The target is a putative lipid-binding hydrolase from Zunongwangia, possibly a single domain of it.

Target sequence: MNIRYNAILLVFLSCFFFSCEDDGYADYDAGQTNTKELSGEWYVSIYSMSGEELSGYYLLSTYNTADNDNTIFVDDNENLFPLKVKATGDVENLNFSTTDAANLYDEEGVATITEGLIIPNGTKASGSRTVVDSLSFQIELANDPDSPYIVAGYRDTGFAEDDH

Starting minibinder sequence: MSPLELAYELIKNVDNMSDEEIEAAVKEIMEEIKNSKALSIKLKIDLMQEIVDAIPPRLREDPKKELEELKKQAQ

Predicted structure:
């Protein structure tokens, strides 16, 4: 049983976030959405709950919904599960989650995201080793009895050596 | 075990397996990947390609055919 590794990975990822108050509270202006700090283009891999890297890197996008509220889309661009779900974001703590959300790439499927987290400067890009924000979350798919998995990676740097 | 984890274990251990063990494992794992409802077609293709690339060249003929069949379905 690899529960200790999963707990260590989750605790490590979640512990870095209690300082985000300065980033989120004061910055709302007319040109920004409530969820801009949670938005981005990311290169992510799939990990087992025990931390083994199970895939290469794939593009995943987070972006505000048309409702301009505290929800975001988590959209793997059909690269993985495929997954597109609406999640509730918390800009103050840079986290997000959803339970039994409709998967827009799977008409009969639902997905659950837990431990969604962005850590500023929390990782290094795969090629350049540039320090950038990390993204991670756990994903449970109703159509996959072998889930959950960890999805984790780094914010796109724009450098060709970090592309996948 | 998910198809992702099965592929990971195969690739990790391939250098310590006999040809017969590799052929049996690849056949089983490729079938699990193909039939998965939870993996995108893109991820299935990439995972099968990683398996093909990891096994000895002498064993690649049948797995390559499976991979090419899947690529045709994705077109």
């Amino acid at each position: 049983m690899n529960i200790r590794y999963n707990a260590i990975l989750l605790v490590f990822l979640s512990c870095f976030f209690f300082s985000c108050e300065d980033d989120g509270y004061a910055d709302y202006d007319a040109g920004q959405t409530n969820t801009k700090e949670l938005s981005g283009e990311w290169y992510v891999s799939i990990y087992s709950m025990s931390g083994e890297e199970l895939s290469g890197y794939y593009l995943l996008s987070t972006y505000n919904t048309a409702d301009n509220d505290n929800t975001i889309f988590v959209d793997d661009n059909e690269n993985l599960f495929p997954l597109k779900v609406k999640a509730t974001g918390d800009v103050e703590n840079l986290n997000f989650s959803t339970t039994d959300a409709a998967n827009l790439y799977d008409e009969e499927g639902v997905a659950t995201i837990t431990e969604g987290l962005i850590i500023p400067n929390g990782t290094k890009a795969s090629g350049s080793r540039t320090v950038v924000d990390s993204l991670s979350f756990q994903i449970e798919l109703a159509n996959d009895p072998d889930s959950p998995y960890i999805v984790a990676g780094y914010r796109d740097t724009g450098f060709a050596e970090d592309d996948h | 075990m998910s198809p992702l984890e099965l592929a990971y274990e195969l690739i990790k251990n391939v250098d310590n397996m006999s040809d017969e063990e590799i052929e049996a494992a690849v056949k089983e794992i490729m079938e699990e990947i193909k039939n998965s409802k939870a993996l995108s077609i893109k991820l299935k293709i990439d995972l099968m390609q990683e398996i093909v690339d990891a096994i000895p060249p002498r064993l690649r003929e049948d797995p390559k055919k499976e991979l090419e069949e899947l690529k045709k379905q994705a077109q």

All structures and changes in binding described here come from computation, not measurement.

The first step, S2H, alters a binder loop residue that rests against the target's Asp146 and Tyr149. The variant is a far poorer predicted binder than the starting design. It cannot be placed on the target with confidence, perhaps because an imidazole ring needs more room than serine.

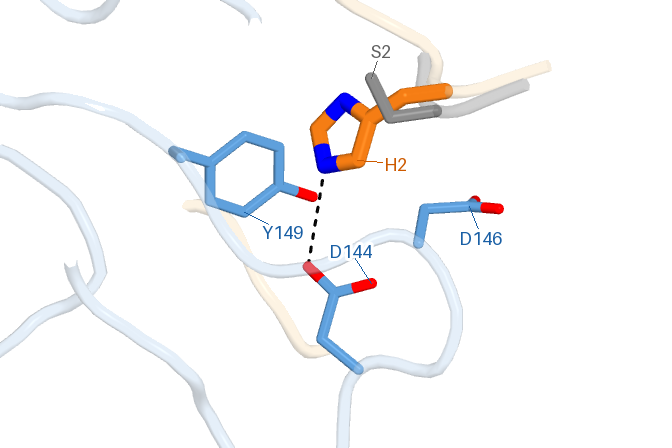
S2H near the target's Asp144, Asp146 and Tyr149, with the old side chain gray, the new one orange and target residues blue. Throughout, dashed lines are the polar contacts of just the one model drawn; a bond that most other predictions lack is treated as absent in the text.

L4F replaces a leucine in the binder's first helix that lies against the target's Ile46, Leu54 and Tyr149. Predicted binding weakens sharply. No reliable pose emerges, suggesting that hydrophobicity alone is insufficient and that a rigid ring fits this patch poorly.

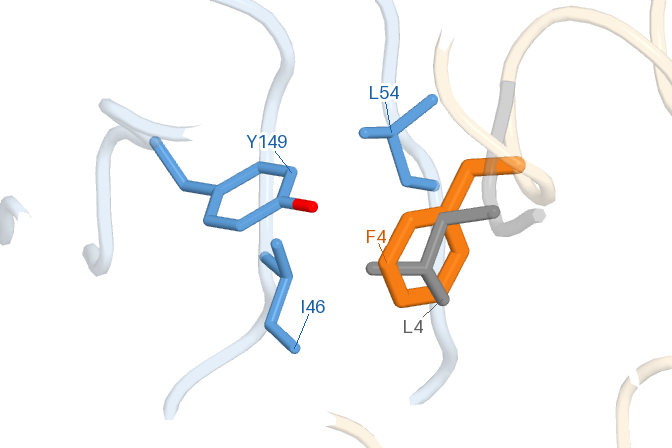
L4F with the target's Ile46, Leu54 and Tyr149.

Further along that helix, Y8E removes a ring that covers the target's Glu52 and Leu54. The predicted effect is strongly negative. The pose shifts and Glu8 finds no lasting contact, probably because it gives up the ring's surface and would bring a negative charge near Glu52.

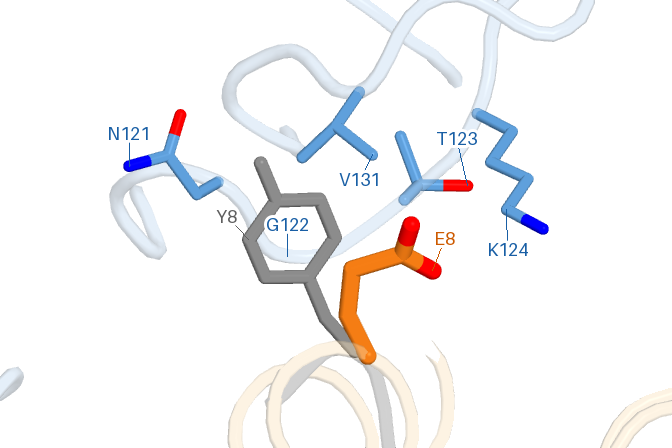
Y8E, with the old binder overlaid on the new pose, and the target's Asn121, Gly122, Thr123, Lys124 and Val131.

M1H changes the binder's first residue, which only grazes the target's Asp146. Predicted binding is essentially unchanged, and the starting design remains the running best. His1 forms a backbone hydrogen bond to Asp146, which may count for little at a flexible chain end.

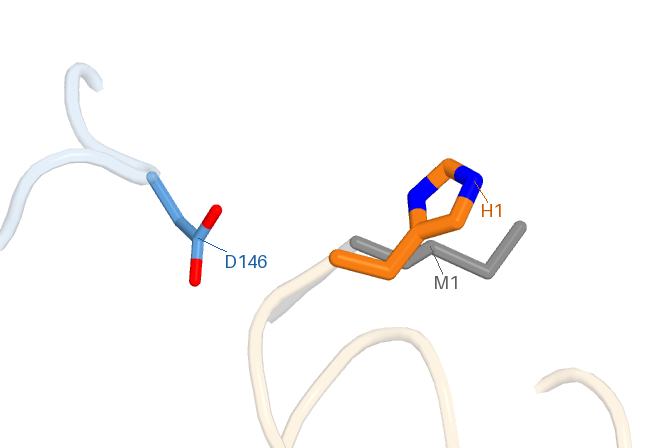
M1H beside the target's Asp146.

In the binder's third helix, K42Y replaces a lysine lying along the target's Tyr58 and Asn79. The mutation is computed to be highly unfavorable. The complex has no dependable pose; a stiff ring may be unable to follow the surface as lysine does, and the lost positive charge may also matter.

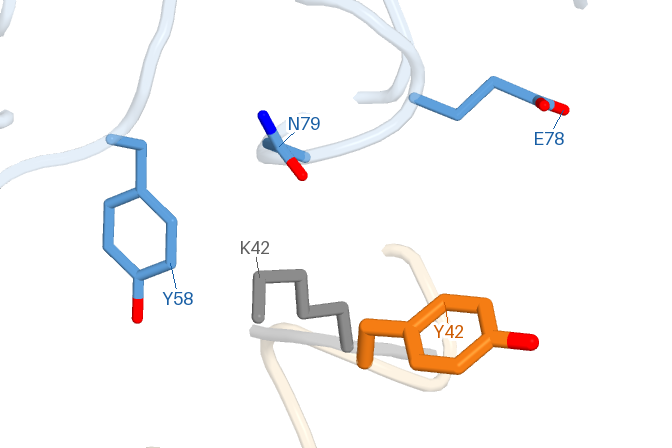
K42Y, overlaid on the earlier design's pose, with the target's Tyr58, Glu78 and Asn79.

Y8P returns to the binder tyrosine over the target's Glu52 and Leu54. This variant is predicted to bind much worse. Pro8 hardly reaches either residue, although the binder gains a hydrogen bond from Ser2 to Tyr149 and a salt bridge from Lys12 to Glu52. Loss of the ring is the likely cause shared with Y8E, and proline may also distort the helix.

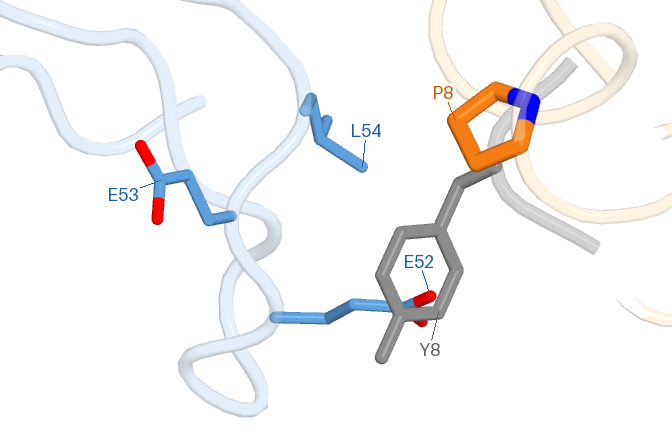
Y8P with the target's Glu52, Glu53 and Leu54.

S40T adds a methyl group to a binder loop serine that hydrogen-bonds to the backbone of the target's Asn79 and Leu80 and nestles against Leu80 and Pro82. The predicted effect is severely negative. Although the hydroxyl is retained, the binder's placement becomes uncertain, suggesting too little room for a branch.

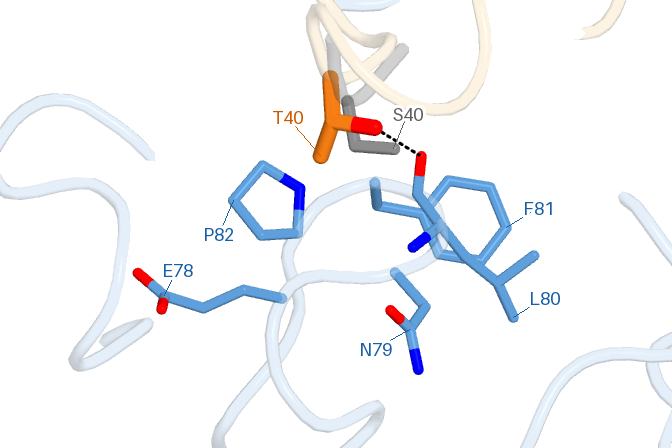
S40T against the target loop from Glu78 to Pro82.

L4I substitutes an isomer for the binder leucine that meets the target's Ile46, Leu54 and Tyr149. The result is a much poorer predicted binder. As with phenylalanine, no trustworthy pose is found, so leucine's particular shape appears to matter.

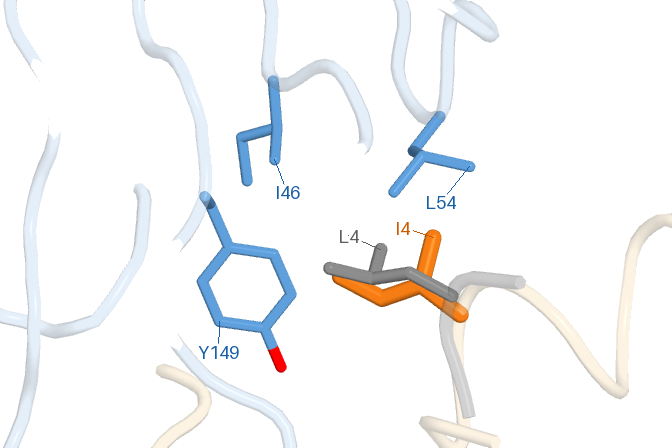
L4I with the target's Ile46, Leu54 and Tyr149.

L39M alters a binder loop residue in marginal contact with the target's Leu80 and Phe81. The variant is predicted to bind better and becomes the running best. Met39 forms a backbone-to-backbone hydrogen bond with Phe81, while the binder's Leu4 loses contact with Tyr149. The unbranched side chain may let the two loops settle closer together.

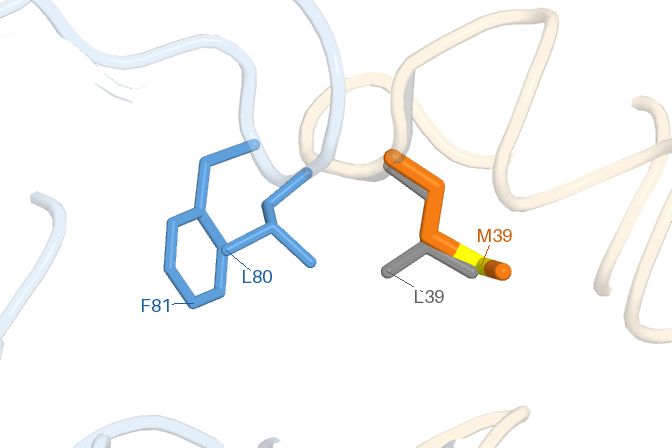
L39M beside the target's Leu80 and Phe81.

With Met39 carried forward, S40K replaces the neighboring serine, which now hydrogen-bonds to the backbone of the target's Glu78 as well as Asn79 and Leu80. The mutation is predicted to weaken binding greatly. The pose is again unreliable, consistent with a tight site that accommodates neither threonine nor lysine.

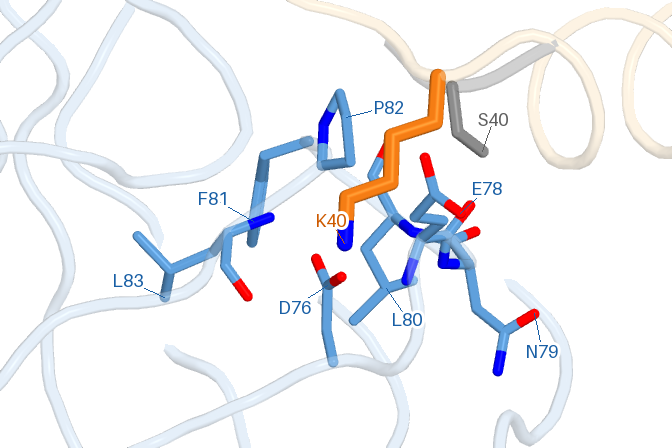
S40K, overlaid on the earlier design's pose, with the target's Asp76 and Glu78 through Leu83.

L47M changes a residue in the binder's third helix that just brushes the target's Leu54. The predicted effect is neutral, and the mutation is not retained. Met47 makes the same slight contact, so this peripheral position seems to accept either hydrophobic side chain.

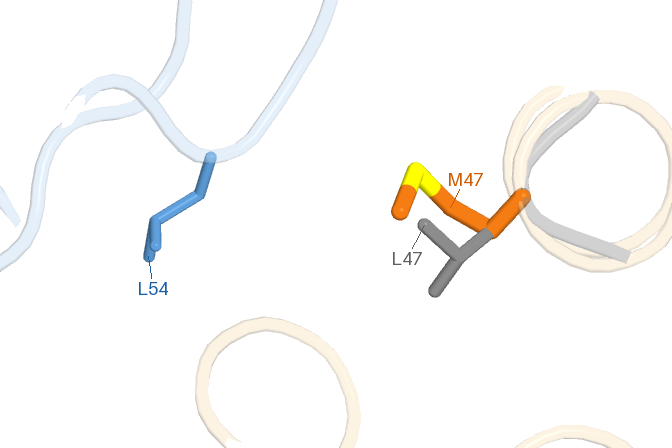
L47M, with the old binder overlaid on the new pose, near the target's Leu54.

S2E revisits the binder serine beside the target's Asp146 and Tyr149. Relative to the running best, it is computed to be very unfavorable. No convincing pose results. Glutamate, like histidine, is larger than serine, and repulsion from Asp146 may add to the cost.

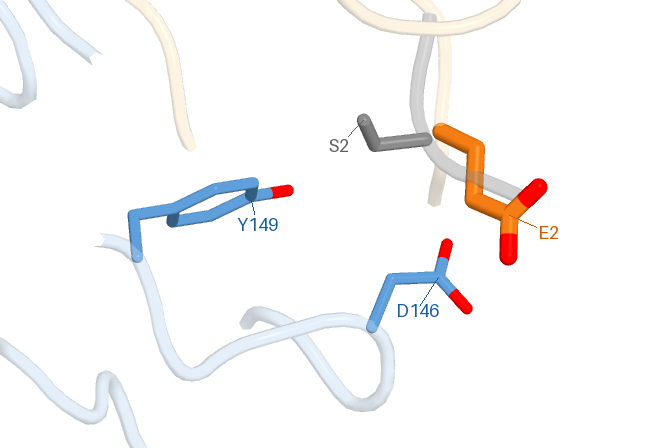
S2E with the target's Asp146 and Tyr149.

The next step, L43M, replaces a leucine in the binder's third helix that sits against the target's Tyr58 and Leu80. Predicted binding falls steeply. Met43 keeps both partners, and the binder's Ser2 gains a hydrogen bond to Tyr149 as Leu4 regains contact with it. The binder's Glu9 moves close to the like-charged Glu52, but the contacts do not clearly explain so large a loss.

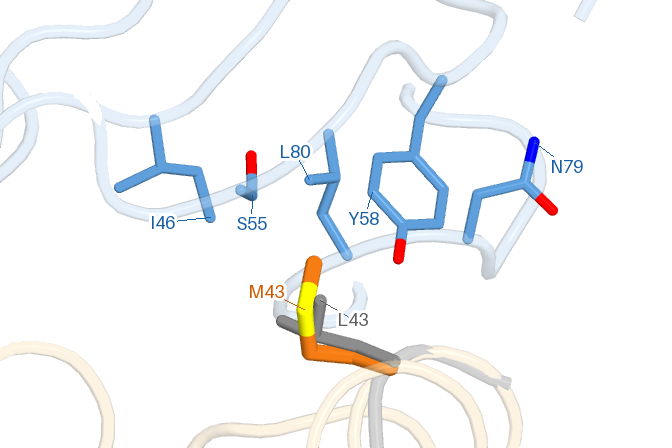
L43M with the target's Ile46, Ser55, Tyr58, Asn79 and Leu80.

E50D shortens an acidic side chain in the same helix that lightly touches the target's Gly56. The variant is predicted to bind far worse. Asp50 has no persistent partner, even as the binder's Ser2 gains hydrogen bonds to Asp146 and Tyr149 and Leu4 meets Tyr149 again. These changes leave the result unexplained, though aspartate's lower helix propensity may contribute.

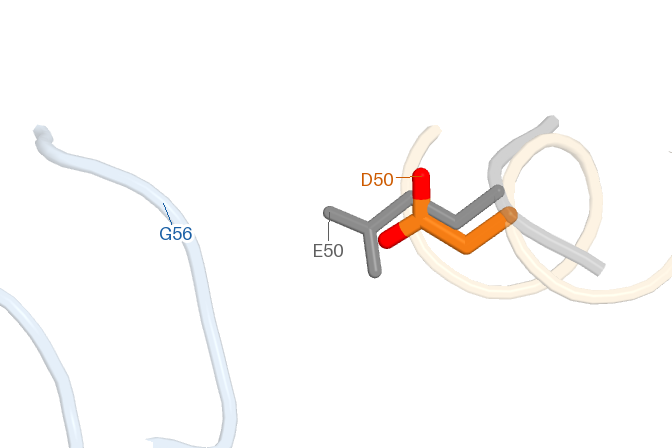
E50D near the target's Gly56.

K37W replaces a binder loop lysine whose backbone hydrogen-bonds to the target's Asn143. The predicted effect is markedly negative. The binder cannot be positioned with confidence, possibly because the indole crowds the loops or because a positive charge is lost near the target's acidic residues.

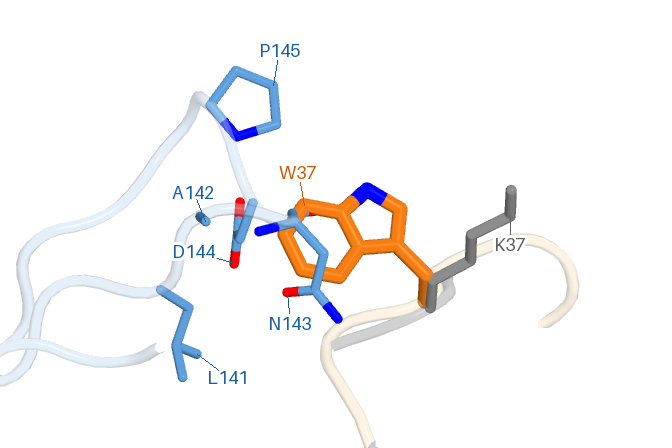
K37W, overlaid on the earlier design's pose, with target residues Leu141 through Pro145.

E32R reverses the charge of a residue in the binder's second helix that has no stable contact with the target. The mutation is predicted to strengthen binding and joins Met39 in the running best. Arg32 forms a salt bridge with the target's Asp146. Its length and positive charge probably let it engage an acidic loop that glutamate would tend to repel.

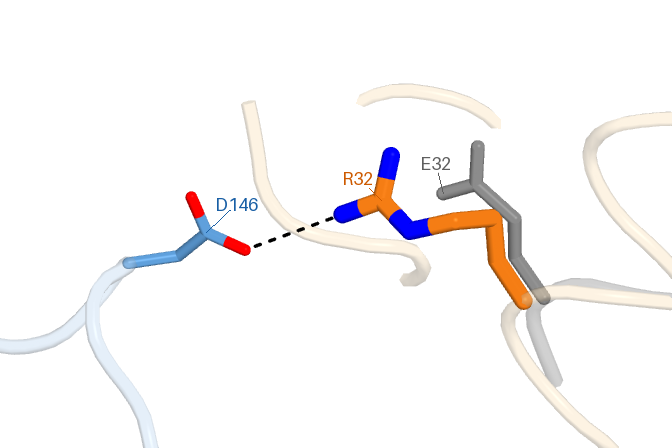
E32R with the target's Asp146.

L4N puts a polar amide in place of the binder leucine, which now contacts the target's Ile46 and Leu54. This is a far poorer predicted binder than the running best. Asn4 stays against Leu54 and hydrogen-bonds to its backbone, but loses Ile46, and the binder's Tyr8 parts from Glu52. Together with L4F and L4I, this suggests that the site needs both leucine's shape and its nonpolar character.

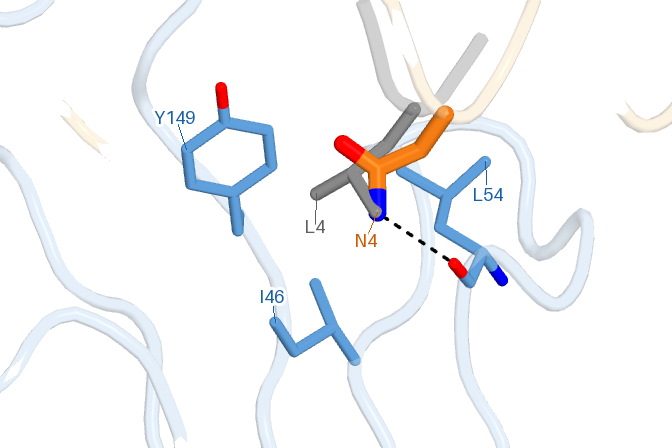
L4N with the target's Ile46, Leu54 and Tyr149.

M39L restores the original leucine where the binder's Met39 pairs with the backbone of the target's Phe81, leaving Arg32 in place. The reversion is computed to be unfavorable. The hydrogen bond disappears and Leu39 only skims Leu80 and Phe81, while the binder's Leu4 recovers Tyr149. Methionine is thus favored with or without Arg32, apparently because the backbone pairing outweighs that Tyr149 contact.

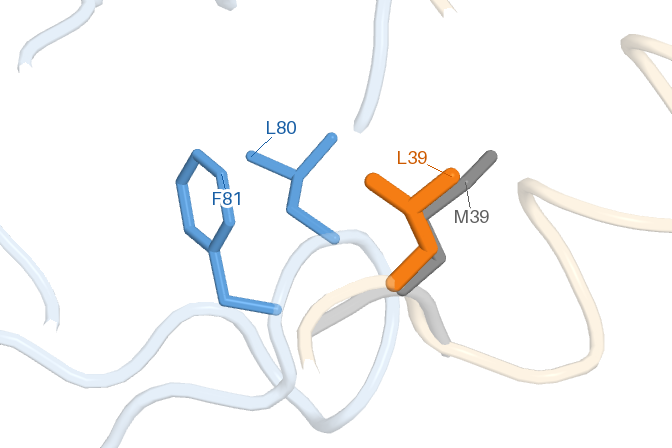
M39L beside the target's Leu80 and Phe81.

S2R places a positive charge at the binder serine that adjoins the target's Asp146 and Tyr149. The variant is predicted to bind much worse. Arg2 touches Asp146 but not Tyr149, and the binder's Met1 gains contact with Phe81 and backbone hydrogen bonds to Asp144 and Tyr149. Meanwhile, the binder's Glu5 leaves Leu54 and the Arg32 salt bridge breaks. Histidine, glutamate and arginine all fare badly here, pointing to size more than charge as the constraint.

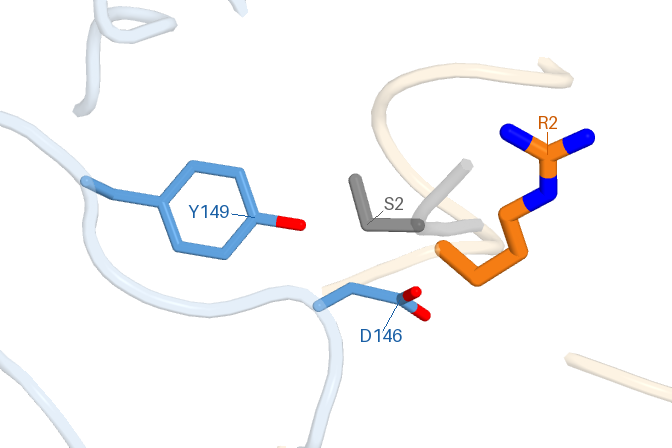
S2R with the target's Asp146 and Tyr149.

The best design overall carries L39M and E32R. It is a far better predicted binder than the starting design, and its interface is modelled with confidence.

Final minibinder sequence: MSPLELAYELIKNVDNMSDEEIEAAVKEIMERIKNSKAMSIKLKIDLMQEIVDAIPPRLREDPKKELEELKKQAQ

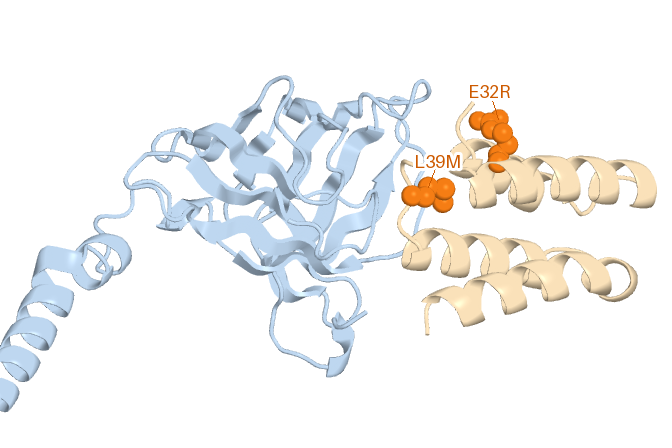
The final complex, with the target pale blue, the binder pale orange and the side chains that differ from the start as orange spheres.

Against this target, the predictions favor close shape matching at the nonpolar patches. The binder's Leu4 should cover the target's Ile46 and Leu54, with the aromatic Tyr8 over Glu52 and Leu54. In the third helix, they favor flexible, positive Lys42 along the target's Tyr58 and Asn79, and branched Leu43 against Tyr58 and Leu80. The binder's Glu5 against Ser48 and Leu54, Ala38 against Asp144, and Asp46 hydrogen-bonded to Tyr58 also belong to the interface, but are untested.

At the target's Glu78 to Pro82 loop, the predictions favor hydrogen bonds to the backbone, supplied by a small serine at binder position 40 and the main chain of methionine at 39. Near the target's Asn143 and Asp146, they favor lysine at 37, a small serine at 2, and arginine reaching in from 32 to form a salt bridge.

The changes to avoid, on these predictions, are larger side chains at binder positions 2 and 40, bulky rings at 4, 37 and 42, and loss of the ring at 8. Even the conservative L4I, S40T, L43M and E50D are computed to be costly, whereas peripheral positions 1 and 47 tolerate the substitutions tried. A new hydrogen bond or salt bridge is not by itself a sign of better predicted binding, since several of the poorer variants gain one.